Engineer: The site on this YukD superfamily protein from Clostridium poses a mixed chemical problem: an exposed strand edge needs hydrogen-bond partners, while the helix beside it sets small nonpolar side chains among charged ones.

The target is: MEKAVVIVKIEGTEEEYELEIPIDITVKEICAALNKALKFEDRDIKVSGYYIKTENPIGFLKGNDVLKKYGIANGSTIILI

The starting minibinder is: MTLLERYIKIALRIMRERLREILNGEELKGVDDNISIGVDEDDDEYTIYIVVNLPGNRHINFAFTIDKKTGEIELRIFSFRILRAKGPLQ

Structure prediction before any mutation:
């Protein structure tokens, strides 16, 4: 499974994570996994689970979009919204 | 027992079987203490997410999609790692 090192930010917070993630998965899949791994519900952090913004490249992706197909790679930023 | 509860039990059984294969002799103490479960539902499907937290900030996600009409289960598995965290909460 192809992976990349990305920065994940949570909009509306100061939280920033450097993650090694697979990039042949969908936005919805990574959002659901991060929600559980980072305990968003326990910490009252509310994100859509379906939409992300990106940087390097700049983009707006939806739940069924595959990260790799939209240019997500090492050094990309994913912003959970 | 509800239908969803039955699928969660099935998902947990499958997850444990596949986790043993993925770990290939690597020890994991207390699987139940290292998992988080989420459920999503639409008109046609249940989706059950099980995230297993492993030593070394490794995480394995098991996503079970269940067709409500047929009971057919599709499983997707992927892993990821948290390398660094910055912020007031961790």
């Amino acid at each position: 499974m192809e992976k990349a090192v990305v920065i994940v930010k949570i909009e509306g917070t100061e939280e920033e994570y450097e993650l090694e993630i697979p990039i042949d998965i969908t936005v919805k899949e990574i959002c659901a996994a991060l929600n559980k791994a980072l305990k968003f519900e326990d910490r009252d952090i509310k994100v859509s689970g379906y939409y992300i913004k990106t940087e390097n490249p700049i983009g707006f992706l939806k739940g069924n979009d595959v990260l790799k197909k939209y240019g997500i790679a090492n050094g990309s930023t994913i912003i959970l919204i | 027992m509800t239908l969803l509860e039955r699928y969660i039990k099935i998902a947990l059984r499958i997850m444990r079987e596949r986790l043993r294969e993925i770990l290939n002799g690597e020890e994991l103490k207390g699987v139940d203490d290292n998992i988080s479960i989420g459920v999503d539902e639409d008109d046609d499907e249940y989706t059950i997410y099980i995230v297993v937290n492993l030593p070394g900030n490794r995480h394995i996600n098991f996503a079970f999609t269940i067709d409500k009409k047929t009971g057919e289960i599709e499983l997707r598995i992927f892993s990821f790692r948290i390398l660094r965290a910055k912020g007031p909460l961790q």

Analyst: Every structure and outcome here is computed, with no lab measurement behind it. The binder's fourth strand pairs with target Glu16, Glu18 and Glu20, and its sheet covers the helix around target Ala33.

Engineer: All mutations are in the binder. Gain, loss or no change from isoleucine 37 to proline, phenylalanine 78 to histidine, phenylalanine 80 to valine and isoleucine 82 to asparagine?

Analyst: A large predicted loss, with no reliable bound arrangement. The phenylalanines covered target Pro22, Ile25 and Ala33, and Ile82 met target Leu19. Smaller or more polar replacements probably cover these poorly, and proline cannot donate a backbone hydrogen bond.

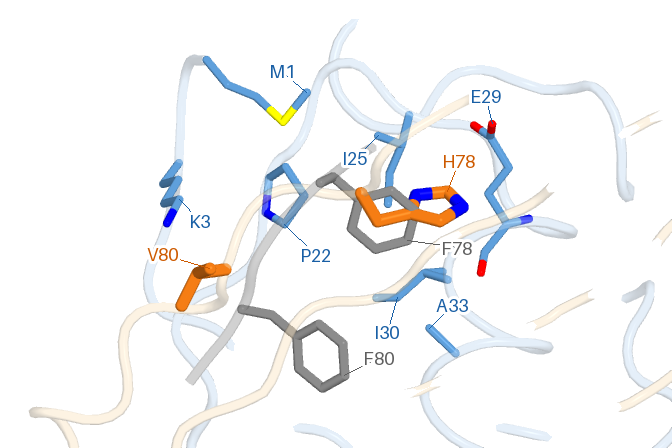
Phenylalanine 78 to histidine and phenylalanine 80 to valine, overlaid on the earlier pose near target Pro22, Ile25 and Ala33, with old side chains gray, new ones orange and target residues blue. In every panel, a dashed line is a polar contact in that particular model; some don't hold up in repeat predictions, and the text doesn't count them.

Engineer: Is binding better after histidine 59 to asparagine, phenylalanine 78 to leucine, arginine 84 to leucine and lysine 86 to arginine?

Analyst: No, it is predicted to be far worse, with uncertain placement. His59 touched target Ala37, and Arg84 and Lys86 paired with the target strand. Losing the ring at 78 may matter, but the effects are inseparable.

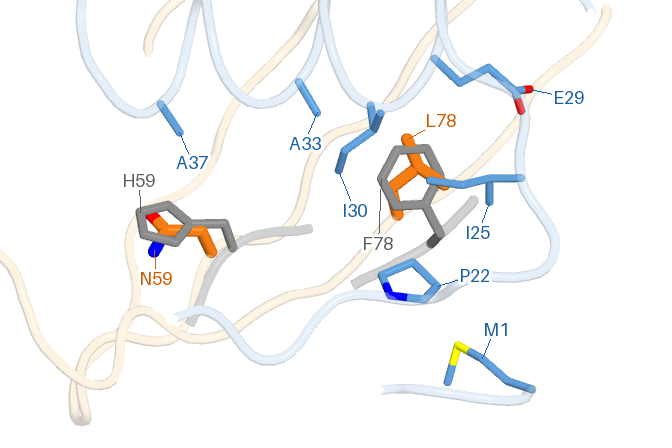
Phenylalanine 78 to leucine and histidine 59 to asparagine, near target Pro22, Ile25 and Ala37.

Engineer: Where does isoleucine 37 to methionine with arginine 84 to tyrosine land relative to the working design?

Analyst: Far below it in the predictions, without a dependable pose. Both positions made backbone hydrogen bonds, to target Lys36 and Glu18 respectively. Either replacement could keep those, so the contacts leave this unexplained.

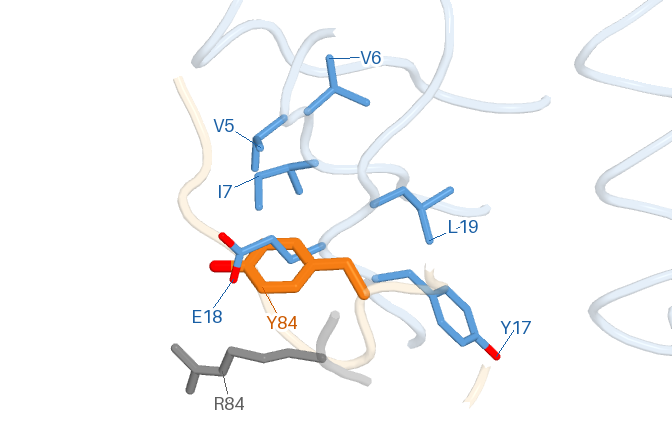
Arginine 84 to tyrosine, overlaid on the earlier pose near target Tyr17 and Glu18.

Engineer: Could asparagine 61 to methionine give a tighter hold?

Analyst: Yes, a much tighter predicted hold. Asparagine touched target Ala33; methionine also reaches target Glu29. A flexible nonpolar chain probably suits alanine's methyl and glutamate's hydrocarbon stem. Binder Arg76 also gains a hydrogen bond to target Asp24's backbone. This becomes the working design.

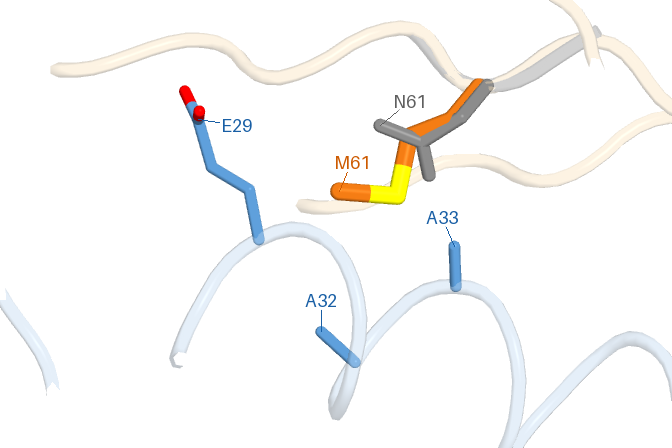
Asparagine 61 to methionine, near target Glu29, Ala32 and Ala33.

Engineer: Would isoleucine 82 to valine strengthen binding?

Analyst: No, predicted binding stays about the same. Valine still meets target Leu19, so the extra carbon seems dispensable. Isoleucine stays.

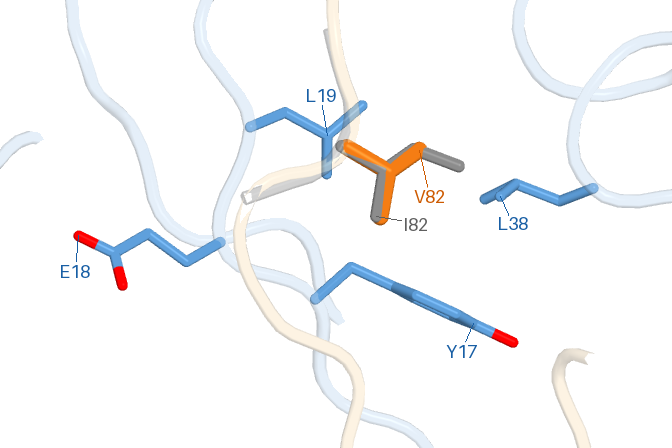
Isoleucine 82 to valine, near target Leu19 and Leu38.

Engineer: Gain, loss or no change from serine 36 to glutamate?

Analyst: No real predicted change, so serine stays. Glutamate keeps the contact with target Lys36 and adds a salt bridge to target Lys39, which may barely repay the cost of shedding water.

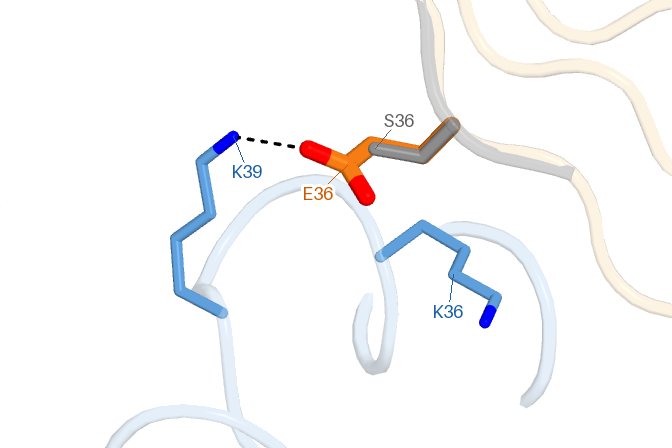
Serine 36 to glutamate, near target Lys36 and Lys39.

Engineer: Is binding better after methionine 61 to glutamine and proline 88 to isoleucine?

Analyst: No, it is predicted to be worse. Glutamine hydrogen-bonds to the target helix backbone but no longer packs against Glu29, while Ile88 newly touches target Tyr17. That fits a nonpolar preference at 61, though either mutation could be responsible.

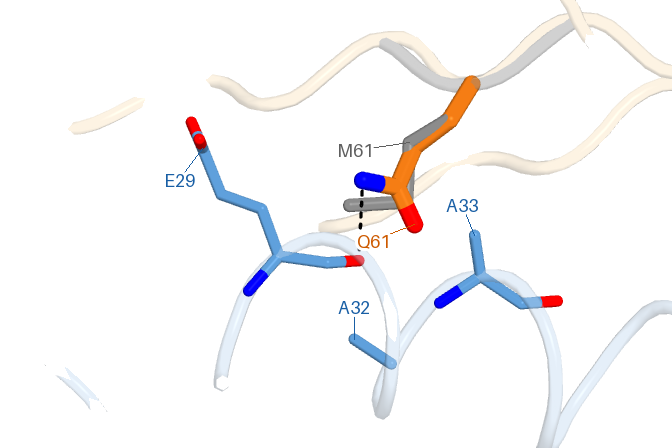
Methionine 61 to glutamine, near target Glu29 and Ala33.

Engineer: Where does serine 79 to methionine land?

Analyst: On par in the predictions, and it is not kept. A hydrogen bond to target Lys3 gives way to glancing contact with target Lys3 and Pro22, suggesting that bond matters little.

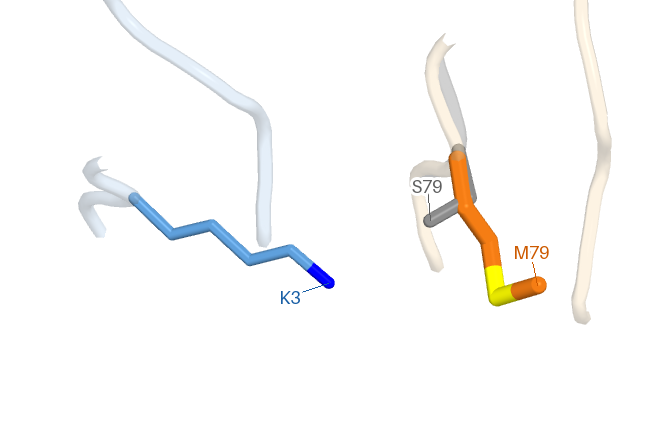
Serine 79 to methionine, near target Lys3.

Engineer: Could glutamate 26 to aspartate, isoleucine 37 to valine, serine 79 to phenylalanine and glycine 87 to arginine tighten the hold?

Analyst: Yes, the modelled hold is tighter, and all four join the working design. Val37 keeps the backbone bond to target Lys36, Phe79 only grazes the target, and Asp26 and Arg87 make no consistent contact. Binder Tyr49 gains target Glu29, but the contacts offer no clear explanation.

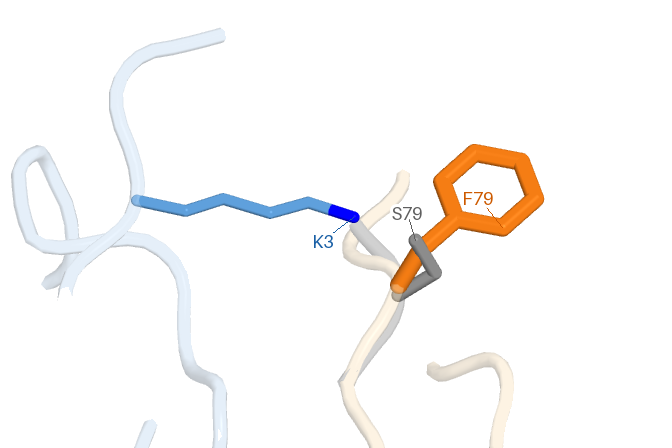
Serine 79 to phenylalanine, near target Lys3.

Engineer: Would tyrosine 49 to isoleucine, arginine 81 to leucine, isoleucine 82 to leucine and arginine 84 to lysine strengthen binding?

Analyst: No, it is expected to weaken. Strand pairing survives, but the arginines' salt bridges to target Glu20 and Glu18 disappear. Ile49 misses target Glu29, and position 82 shifts from target Leu38 to Tyr17 and Leu19. Several losses may add up.

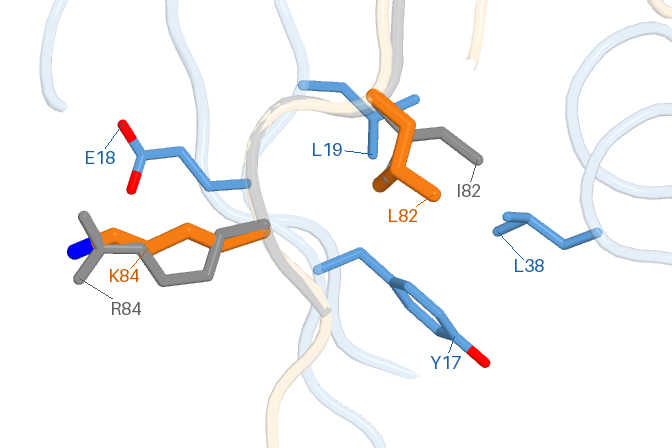
Isoleucine 82 to leucine and arginine 84 to lysine, near target Glu18, Leu19 and Leu38.

Engineer: Gain, loss or no change from serine 36 to tryptophan, valine 51 to methionine, phenylalanine 80 to asparagine and lysine 86 to asparagine?

Analyst: A large predicted loss, with no trustworthy placement. Phe80 lay against target Ile21, Leu34 and Ala37, a greasy patch that probably suits an amide poorly. Larger residues at 36 and 51 might also crowd target Lys36.

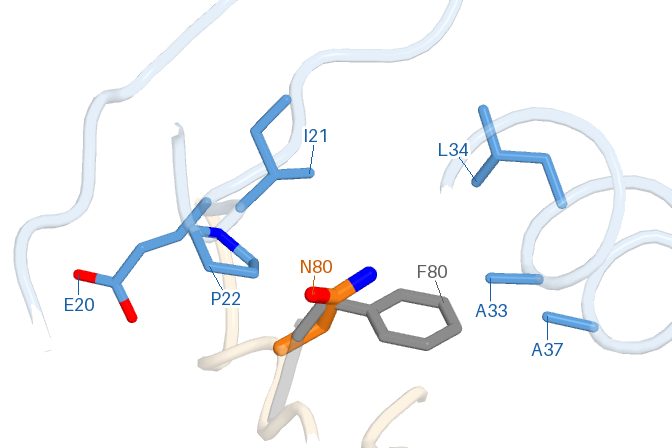
Phenylalanine 80 to asparagine, overlaid on the earlier pose near target Ile21, Leu34 and Ala37.

Engineer: Is binding better after histidine 59 to phenylalanine and alanine 63 to lysine?

Analyst: Better, yes, as predicted, and both enter the working design. Histidine touched only target Ala37; phenylalanine also covers target Ala33 and Leu34, while binder Phe80 lets go of Leu34 and Ala37. Where alanine grazed target Glu29, lysine forms a salt bridge. Either or both could help.

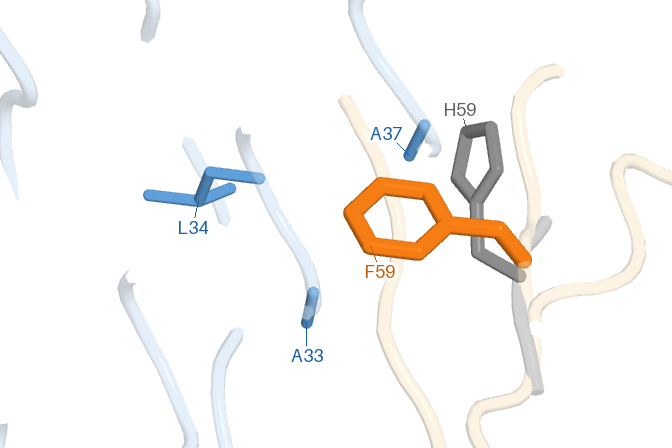
Histidine 59 to phenylalanine, near target Ala33, Leu34 and Ala37.

Engineer: Where do glycine 38 to histidine, methionine 61 to tryptophan, phenylalanine 79 to leucine and lysine 86 to alanine land?

Analyst: Far below the working design, by prediction. Tryptophan touches the same target residues as methionine, and His38 leans on target Lys36, but binder Ser36 and Val37 lose their hydrogen bonds. Added bulk may displace the sheet. Ala86 also stops packing against target Glu16.

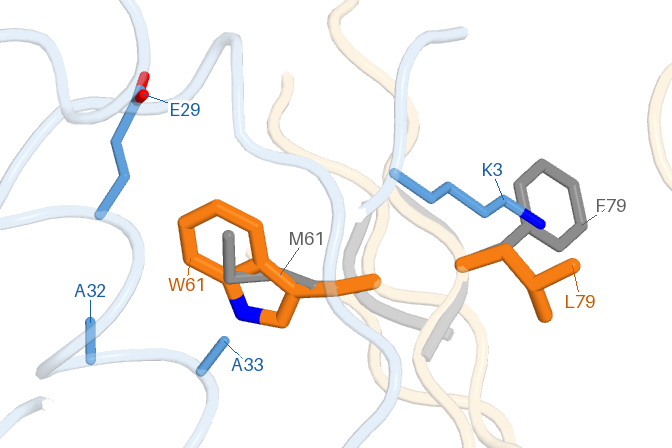
Methionine 61 to tryptophan and phenylalanine 79 to leucine, near target Glu29, Ala33 and Lys3.

Engineer: Could tyrosine 49 to arginine, valine 51 to serine, phenylalanine 59 to tyrosine and arginine 81 to alanine tighten the hold?

Analyst: No, the predicted hold is much looser. Arg49 loses target Ala32, Ser51 leaves target Lys36 and Ala37, and Tyr59 trades target Leu34 for Lys36. Ala81 keeps its strand pairing, so poorer nonpolar coverage of the helix is a plausible cause.

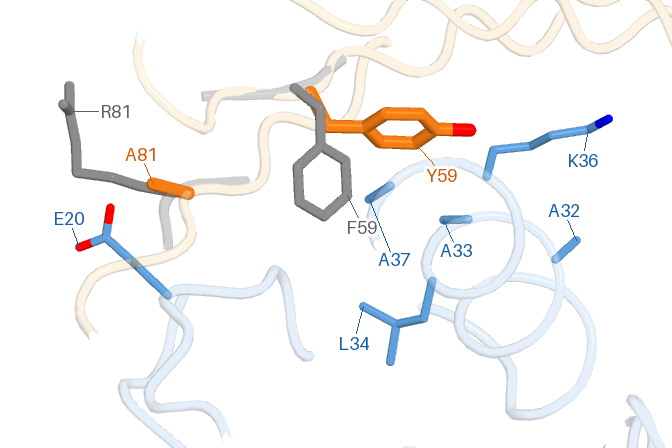
Phenylalanine 59 to tyrosine and arginine 81 to alanine, near target Leu34, Lys36 and Glu20.

Engineer: Would glycine 38 to aspartate and arginine 84 to methionine strengthen binding?

Analyst: No, predicted binding stays similar, and neither is kept. Met84 retains backbone pairing with target Glu18 without the salt bridge, and Asp38 rests against target Lys36. That bridge seems optional, unless the mutations offset each other.

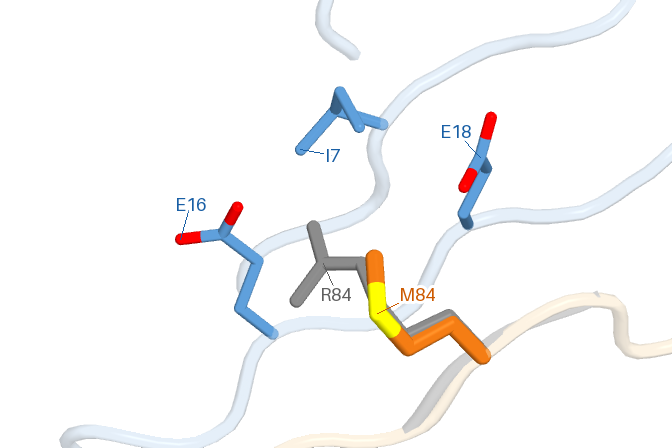
Arginine 84 to methionine, near target Glu16 and Glu18.

Engineer: Gain, loss or no change from aspartate 40 to glutamine, valine 51 to isoleucine, phenylalanine 80 to glutamate and leucine 83 to alanine?

Analyst: A large predicted loss, leaving the pose uncertain. Phe80 nestled among target Ile21, Ile25 and Ile30, where burying a charge is probably costly. Alanine may also fall short of target Val5, which Leu83 reached.

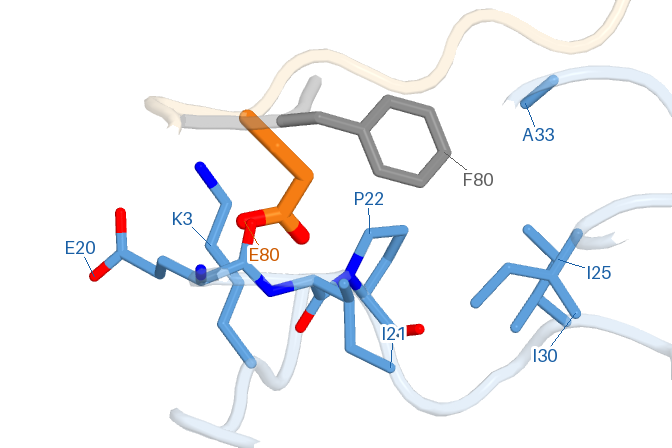
Phenylalanine 80 to glutamate, overlaid on the earlier pose near target Ile21, Ile25 and Ile30.

Engineer: Is binding better after valine 51 to aspartate, lysine 63 to asparagine, phenylalanine 79 to methionine and leucine 83 to valine?

Analyst: No, it is predicted to be worse. Asp51 loses target Ala37, Val83 loses target Val5, and Asn63 swaps the salt bridge with target Glu29 for a hydrogen bond. Met79 remains peripheral, so the other three are likelier causes.

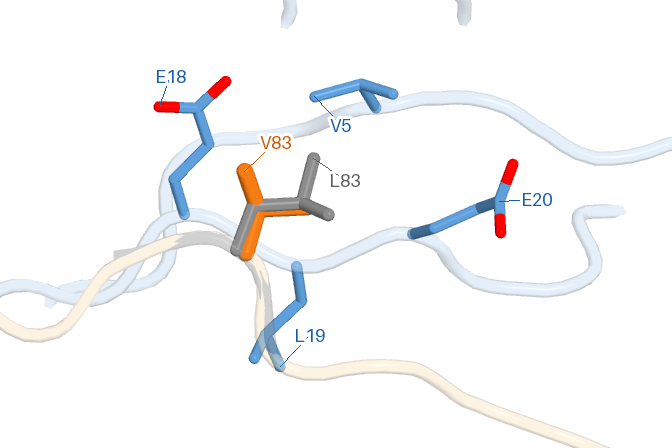
Leucine 83 to valine, near target Val5 and Glu18.

Engineer: Which design is best overall?

Analyst: The one carrying Asp26, Val37, Phe59, Met61, Lys63, Phe79 and Arg87. Its modelled interface is confident, and its predicted binding far exceeds the start's.

Its sequence is: MTLLERYIKIALRIMRERLREILNGDELKGVDDNISVGVDEDDDEYTIYIVVNLPGNRFIMFKFTIDKKTGEIELRIFFFRILRAKRPLQ

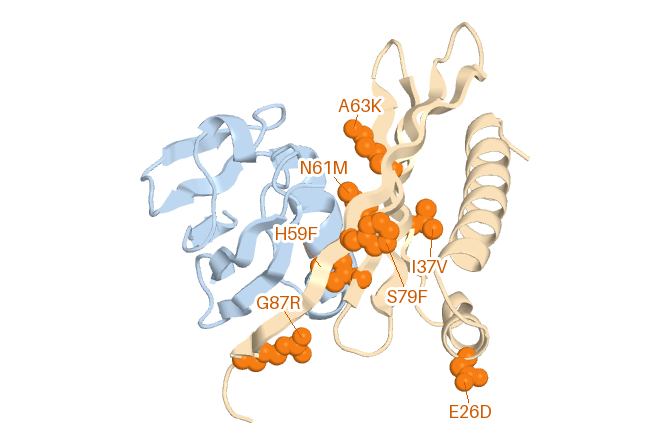
The final complex, with the target pale blue, the binder pale orange and side chains that differ from the start as orange spheres.

Engineer: What does this target want from a binder?

Analyst: The predictions favor a strand that pairs through binder positions 81, 83, 84 and 86 with target Glu20, Glu18 and Glu16, beside a nonpolar face covering the helix. Met61 over target Ala33 has the clearest support. Grouped mutations suggest phenylalanines at 59, 78 and 80, Tyr49 and Val51 against the helix, Leu83 reaching target Val5, and Lys63 opposite target Glu29. Position 82 accepts isoleucine or valine, and 36 and 79 allow some variety. The predictions argue against polar residues at 51 and 80, against shrinking 78 or 83, and possibly against a polar or very bulky residue at 61.